Side-chain substitutions in a minibinder against a cyanobacterial CheW-like domain

The site on this CheW-like domain-containing protein from Cyanobacteriota poses a problem of covering an uneven, largely nonpolar surface. Methionines, aromatic rings and prolines lie across loops, strands and a helix, interspersed with acidic side chains and backbone groups that need water or a hydrogen-bonding partner. The design that faces it is a 90-residue helical minibinder. All structures and binding effects described here are computed predictions, not experimental observations.

Target sequence: MDVDAAIAAAPTPLPNTASLADAPPEAIAETAEEQFLQVTVNGDLPLLLPGVNLVEIMKLTIGQVVPMFDMAPWVMGIYNWRGDMLWIADLGHFLGFAPWYRQAEATTRHTVVVIKPPYDRDQPAQEPPATLGLVVSAVEAMVAYPASTMQPLEGGLEGAIAAIEPGLQPFLQGCFPDGQGRLVLDGTAVLAAMARS

Starting binder sequence: SKKKLKKVKKQLKKLGHDLDKIKDLYDNAEDDEDKRAIIFYLLLGGNLEEAEKMTPEERKKKIRKFKKQMKRFFPSLDDDFFDLDGFFDD

In silico complex, binder last:
Amino acid sequence: MDVDAAIAAAPTPLPNTASLADAPPEAIAETAEEQFLQVTVNGDLPLLLPGVNLVEIMKLTIGQVVPMFDMAPWVMGIYNWRGDMLWIADLGHFLGFAPWYRQAEATTRHTVVVIKPPYDRDQPAQEPPATLGLVVSAVEAMVAYPASTMQPLEGGLEGAIAAIEPGLQPFLQGCFPDGQGRLVLDGTAVLAAMARS
Amino acid sequence: SKKKLKKVKKQLKKLGHDLDKIKDLYDNAEDDEDKRAIIFYLLLGGNLEEAEKMTPEERKKKIRKFKKQMKRFFPSLDDDFFDLDGFFDD
Repeated sequence: MDVDAAIAAAPTPLPNTASLADAPPEAIAETAEEQFLQVTVNGDLPLLLPGVNLVEIMKLTIGQVVPMFDMAPWVMGIYNWRGDMLWIADLGHFLGFAPWYRQAEATTRHTVVVIKPPYDRDQPAQEPPATLGLVVSAVEAMVAYPASTMQPLEGGLEGAIAAIEPGLQPFLQGCFPDGQGRLVLDGTAVLAAMARS
Repeated sequence: SKKKLKKVKKQLKKLGHDLDKIKDLYDNAEDDEDKRAIIFYLLLGGNLEEAEKMTPEERKKKIRKFKKQMKRFFPSLDDDFFDLDGFFDD
């Protein structure tokens, strides 16, 4: 347990000890960092994608994706990814933004983030995971945050998100209040919702 | 449905295929599964000359593999999605 956090949370503190207590094993685990991929969606919206979903980042040209029929409009098609067929989807379009080809800065080269469901220790994979390639506007950086610092989406932030795009709200799991690309996309929820389509 | 078949024909043309040449192979296919295999192989970016060199069994095995892979993410894809019966019929 982090004694500083416990002291800050205590309703009846000791006589004000400003001292930082020794970091107990629980505090070390609470400060363990998780990795996130910072992406840009819809040309200018920064989002964080949890590293537990991340497989690979690649570039494709539009002609490398083979369109299919009778799929949801945000399904771009399939790509031969290392000998397997990989579905490619327009993440921004899925979330409710205009499709890639109607963006002001449309391009013939796509930045694709390949994602998968997180590993489930109780259900070890018996077959290859259900992977998907997500087209994004850009990949910016890998960033790390202590898992314990993620905040739920509350108050006026929900209104600000709806003003950007209401379709985002079901797929955001929280935020990091540090001023940089802070909304966290629930990659697992995105995968599940796309699969049900 | 006729709407799906029209969309598939348009996509095959966009990929550069000559529908008359596809029909030649299609009409000589072993059975309905092979007919579907020919169309899907080409739709997935396959080459017509390669499809002609394959045996019907080879084409069918490729499409069975592709169907399994396509269903891995979208398990709701069913036989109706892969049904192309009457592709060259009126």

In the starting model, binder V8 and Q11 in helix 1 meet target F69 and P67, while binder L43 and L44 in helix 3 meet target M68 and I78. Binder helix 5 runs from target D84, M85 and W87 to a patch around target L132 and L191. The following loop sets binder F74, L77 and F81 against target M71. Each round makes substitutions in the reference, the best design so far, and is compared with it. Substitutions always refer to the binder.

Round 1 tests L44K+F81A, and the predicted effect is strongly negative. In the reference, binder L44 rests on target I78, and binder F81 covers target F69, D70 and M71. The variant cannot be placed reliably, so its contacts are unknown. Bringing a charge to a nonpolar surface and removing a large ring could each be costly, but the pair does not separate them.

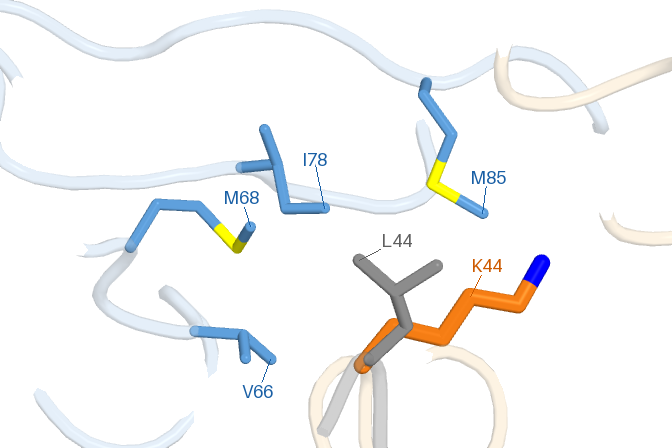
L44K near target V66, M68, I78 and M85, with the variant overlaid on the earlier pose, the old side chain in gray, the new in orange and target residues in blue. These views use one predicted model apiece and draw its polar contacts as dashes; the text follows the consensus of the predictions, so the two can differ.

In round 2, M70F is predicted to be severely damaging. Binder M70 lies against target W87 and hydrogen-bonds to it through its own backbone, whereas the variant has no dependable binding arrangement. Phenylalanine is also nonpolar, so the likely difficulty is shape: a rigid ring cannot bend into the space as methionine can.

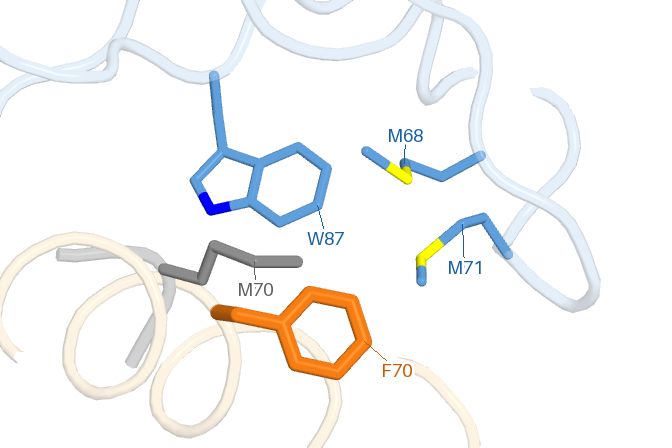
M70F with target M68, M71 and W87.

Round 3, Q11R+F74N, gives a large predicted loss. Binder Q11 originally touches target P67, and binder F74 sits among target M71, W74, W87 and A195. The model again settles on no credible placement. Asparagine seems a poor filler for this hydrophobic pocket, although the arginine may share responsibility.

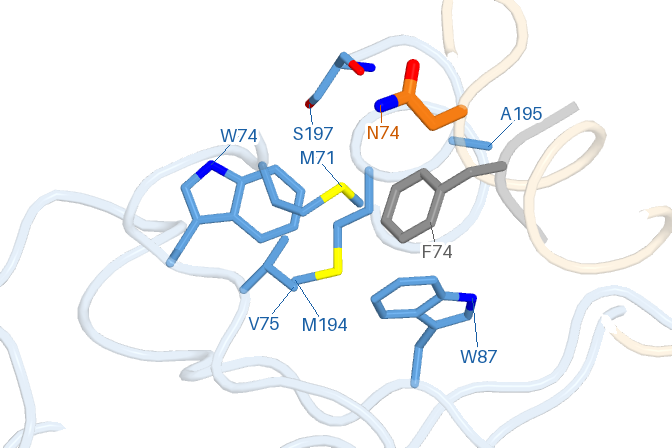
F74N among target M71, W74, V75, W87 and A195.

For Q11L+Q69W in round 4, the predicted effect is also strongly negative. Binder L11 keeps target P67 and adds target F69. Binder W69 spreads over target I78, M85, L86 and W87, but gives up the glutamine's hydrogen bonds to target D84 and the M85 backbone. Binder R72 gains a salt bridge to target E127, while the backbone bond from binder M70 to target W87 disappears. The added contacts apparently do not repay the lost hydrogen bonding, though neither substitution is isolated.

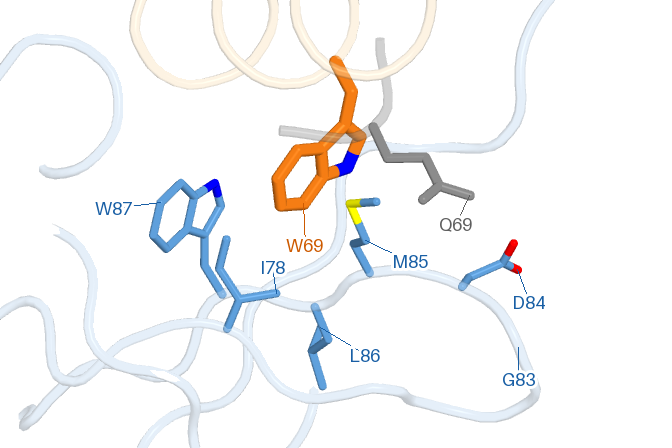
Q69W beside target I78, D84, M85, L86 and W87.

Round 5 introduces F66Y+S76Q, which is predicted to be advantageous. Binder Y66 contacts target M85 just as the phenylalanine does. Where binder S76 only grazes target S197, the longer glutamine hydrogen-bonds to the backbone of target A195 and S197. Binder L44 also picks up target M85. The new bonds are a plausible source of the gain, but credit belongs to the pair, and both substitutions enter the reference.

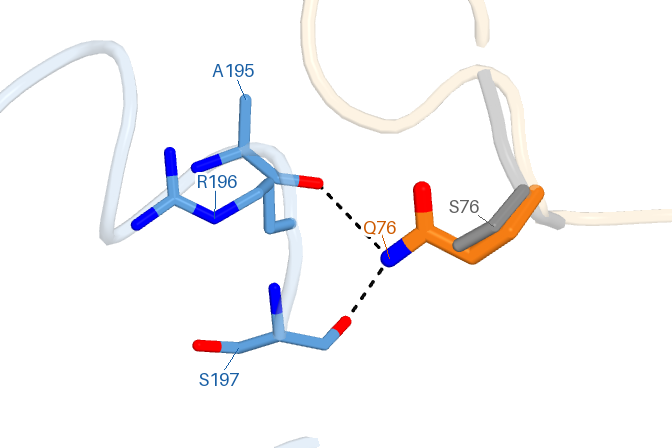
S76Q next to target A195, R196 and S197.

Round 6 changes F74R alone, at a large predicted cost. The binder's phenylalanine contacts target M71, V75, W87 and A195. Of these, arginine retains only W87, instead forming hydrogen bonds with the backbone of target M194 and S197. Binder F40 also leaves target F69, and binder L77 leaves target M71. As with asparagine, a polar group seems unable to stand in for the ring in this pocket.

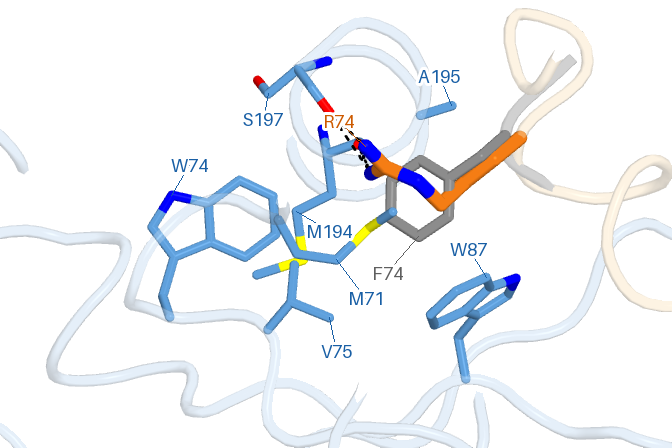
F74R with target M71, V75, W87, M194, A195 and S197.

L44P, in round 7, is predicted to be highly damaging. Binder L44 spans target M68, I78 and M85, whereas proline keeps M85, touches N80 and loses the other two. Proline has less reach and lacks the amide hydrogen used in helical bonding, so it may also distort helix 3. Together with the lysine variant, this suggests a need for leucine-like nonpolar bulk.

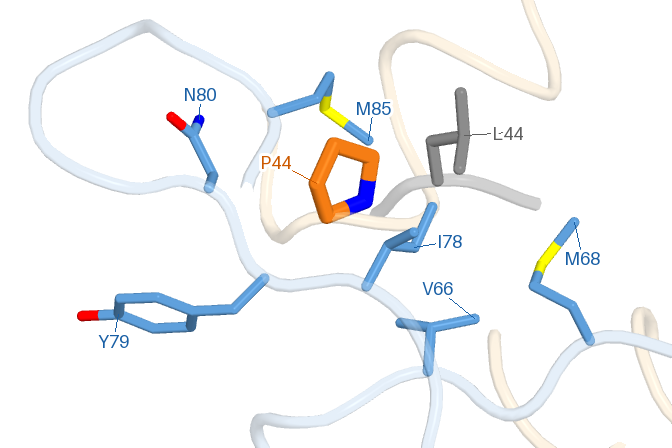
L44P near target M68, I78, N80 and M85.

Round 8 tests Q69A and yields a predicted loss. Alanine touches target M85 but cannot make the glutamine's hydrogen bonds to target D84 and the M85 backbone. Binder M70 also loses contact with target M85. Because both the small alanine and the large tryptophan forfeit these bonds, the amide is probably what matters at binder position 69.

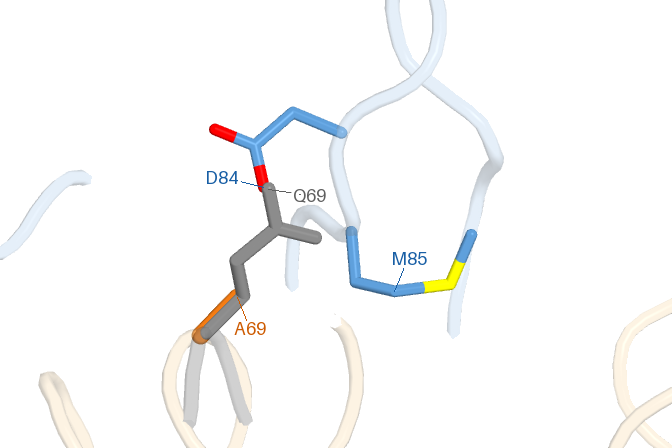
Q69A facing target D84 and M85.

The predicted effect of K65H+M70L in round 9 is negative. Binder K65 forms a salt bridge with target D84, while the shorter, mostly neutral histidine only brushes target G83 and D84. Binder L70 preserves the methionine's contacts with target I78, M85 and W87, including the backbone bond. Elsewhere, binder F40 and L77 lose target F69 and M71, respectively. The missing charge pair is a reasonable explanation, but an effect of the branched leucine cannot be excluded.

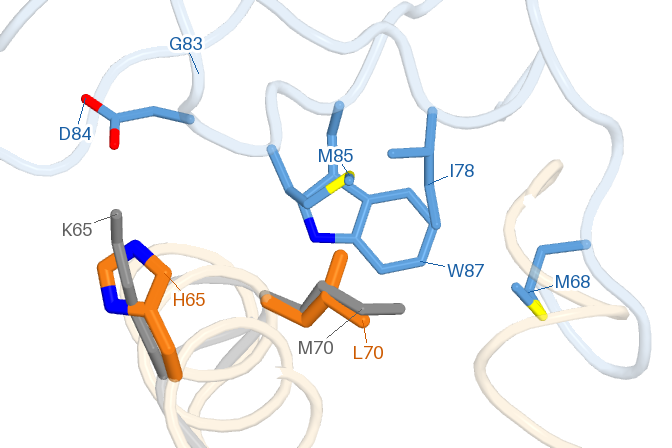
K65H+M70L with target I78, G83, D84, M85 and W87.

Round 10 makes the substitution I63L, for a predicted gain. Neither side chain touches the target persistently, so direct contact does not explain the result. Binder L43 gains target V66, and binder Q69 adds a hydrogen bond to the target G83 backbone and takes up a contact with target M85, which binder M70 loses. Leucine generally suits helices better than beta-branched isoleucine and may help seat helix 5. I63L is carried forward in the reference.

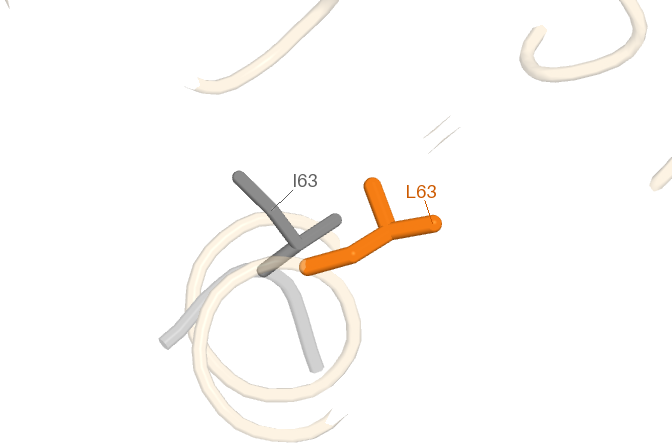
I63L, with no target residue near enough to be drawn.

In round 11, F74L+Q76D is predicted to be very damaging. Binder L74 holds target W87 and A195 but no longer reaches M71 or V75. Binder Q76 only skims target R196 in the current reference, so its earlier hydrogen bonds are not a fixed feature, and aspartate makes no lasting contact. Incomplete filling of the pocket at binder position 74 is the likelier cause, though the added charge may contribute.

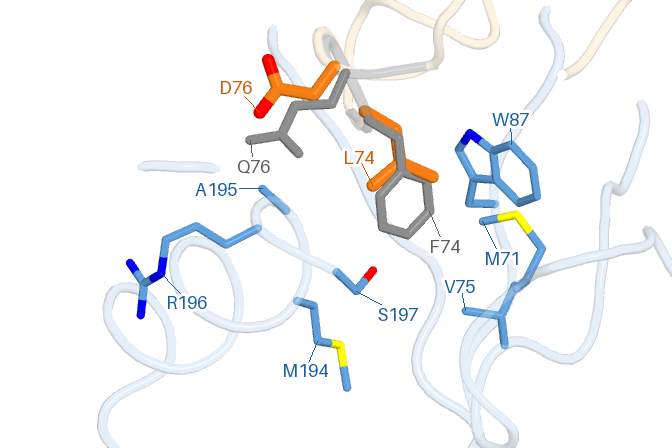
F74L+Q76D with target M71, V75, W87, A195 and R196.

K4L follows in round 12, with a large predicted loss. Leucine contacts target F69, as the lysine does. However, binder F40 and F81 both lose that ring, and binder Q69 loses its bond to target G83, while binder M70 gains target M68. A more hydrophobic residue at binder position 4 appears to disturb the packing around target F69 rather than strengthen it.

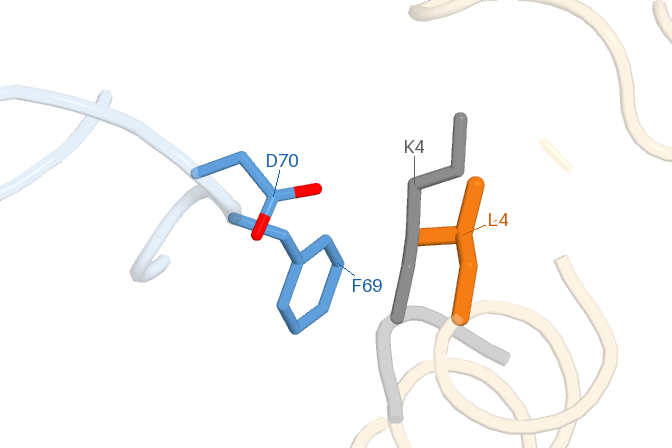
K4L beside target F69 and D70.

Round 13 combines K4M+Y66V, and the predicted effect is negative. Binder M4 still touches target F69, and binder V66 still touches target M85. New contacts appear, including binder K7 on target F69, but binder F40 and F81 again leave that ring. The repeated pattern points toward the replacement of binder K4, although the smaller, less helix-friendly valine may also count.

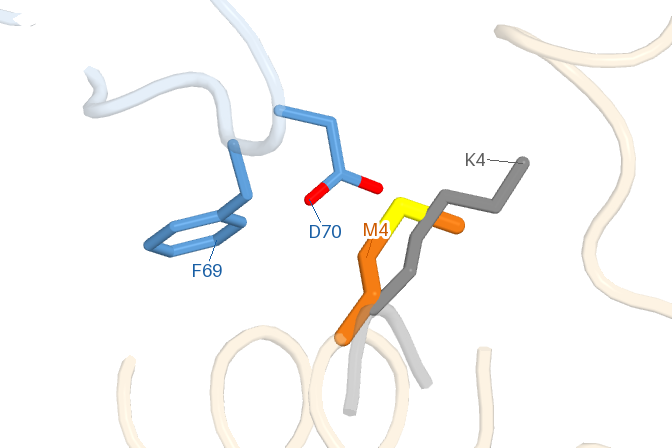
K4M beside target F69 and D70.

V8P in round 14 is predicted to be severely damaging. Binder V8 rests on target F69, whereas proline has no stable target contact. Helix 1 engages differently: binder K4 trades its packing on target F69 for a backbone hydrogen bond with it and a salt bridge to target D70. Binder Q11 loses target P67, and binder F40 loses target F69. Proline probably disrupts the helix that organizes this patch.

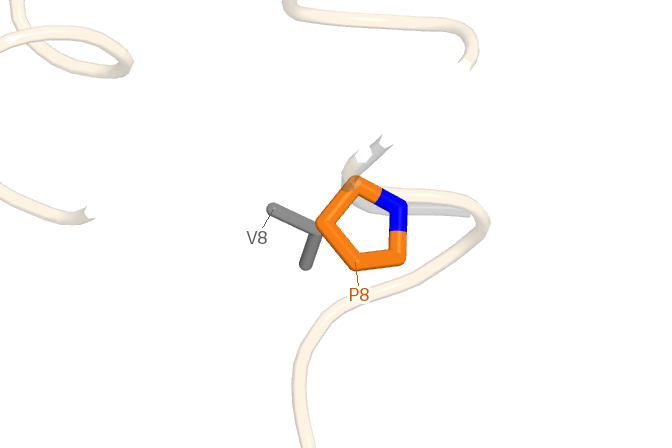
V8P, with the old binder overlaid on the new pose and no target residue within drawing range.

Round 15 tests V8M, which brings a predicted loss. Methionine keeps the contact with target F69, and binder K7 joins it. Yet binder F40 loses target F69, binder L43 loses target V66, and binder Q69 loses its bond to target G83. The longer chain may crowd its neighbors, so both variants at this position are consistent with a compact residue in an intact helix fitting best.

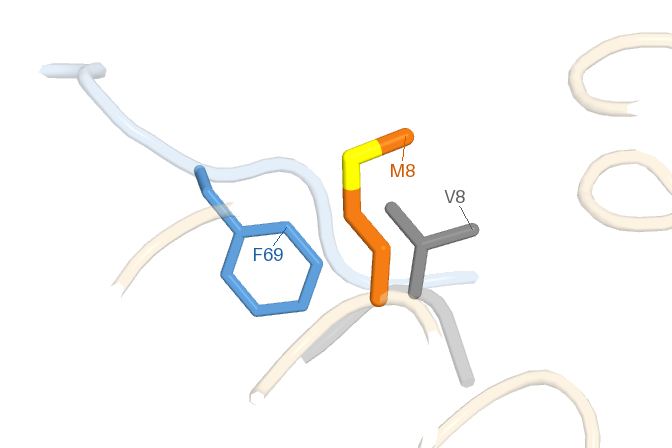
V8M against target F69.

For F74H in round 16, the predicted effect is strongly negative. Histidine retains target M71 and W87 but loses V75 and A195. Its ring is aromatic, yet smaller and more polar than that of phenylalanine. Taken with asparagine, arginine and leucine, it suggests that the pocket needs size and hydrophobicity together.

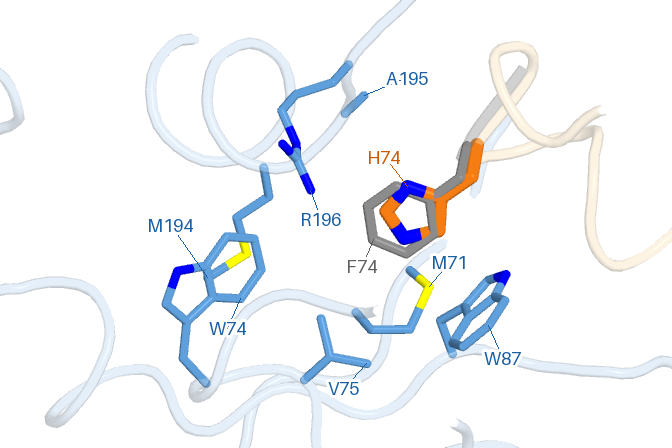
F74H among target M71, V75, W87 and A195.

The best design overall is the reference from round 10, carrying I63L+F66Y+S76Q. Its predicted gain over the starting design is large, and its interface is modelled with confidence.

Final binder sequence: SKKKLKKVKKQLKKLGHDLDKIKDLYDNAEDDEDKRAIIFYLLLGGNLEEAEKMTPEERKKKLRKYKKQMKRFFPQLDDDFFDLDGFFDD

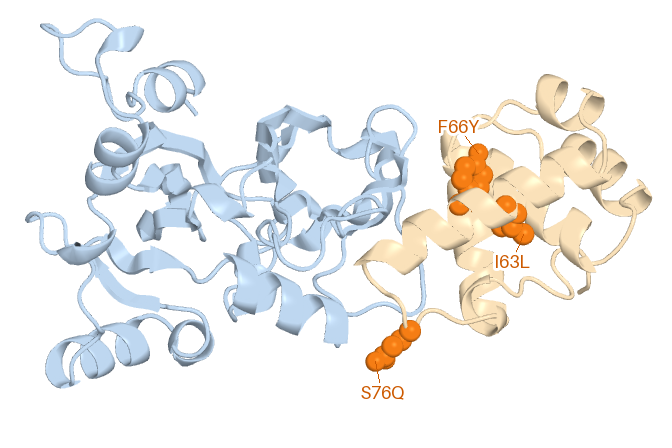
The final complex, with the target in pale blue, the binder in pale orange and the side chains of I63L+F66Y+S76Q as orange spheres.

For this target, the predictions favor a closely fitted nonpolar interface with a polar anchor. Binder position 74 is best served by phenylalanine against target M71, V75, W87 and A195, position 70 by flexible methionine against target I78 and W87, and position 44 by leucine against target I78 and M85. Binder F73 covers target L132, L191 and M194, although its importance is untested. Target F69 is best enclosed by binder K4, compact V8, F40 and F81. The anchor is binder Q69, bonded to target D84 and the neighboring backbone, with possible help from binder K65. Binder L63 is favored indirectly, and Y66 and Q76 as a pair. The predictions argue against prolines in the contacting helices, smaller or polar residues at position 74, extra bulk at positions 8 and 70, hydrophobic replacements for K4, and removal of the amide at position 69.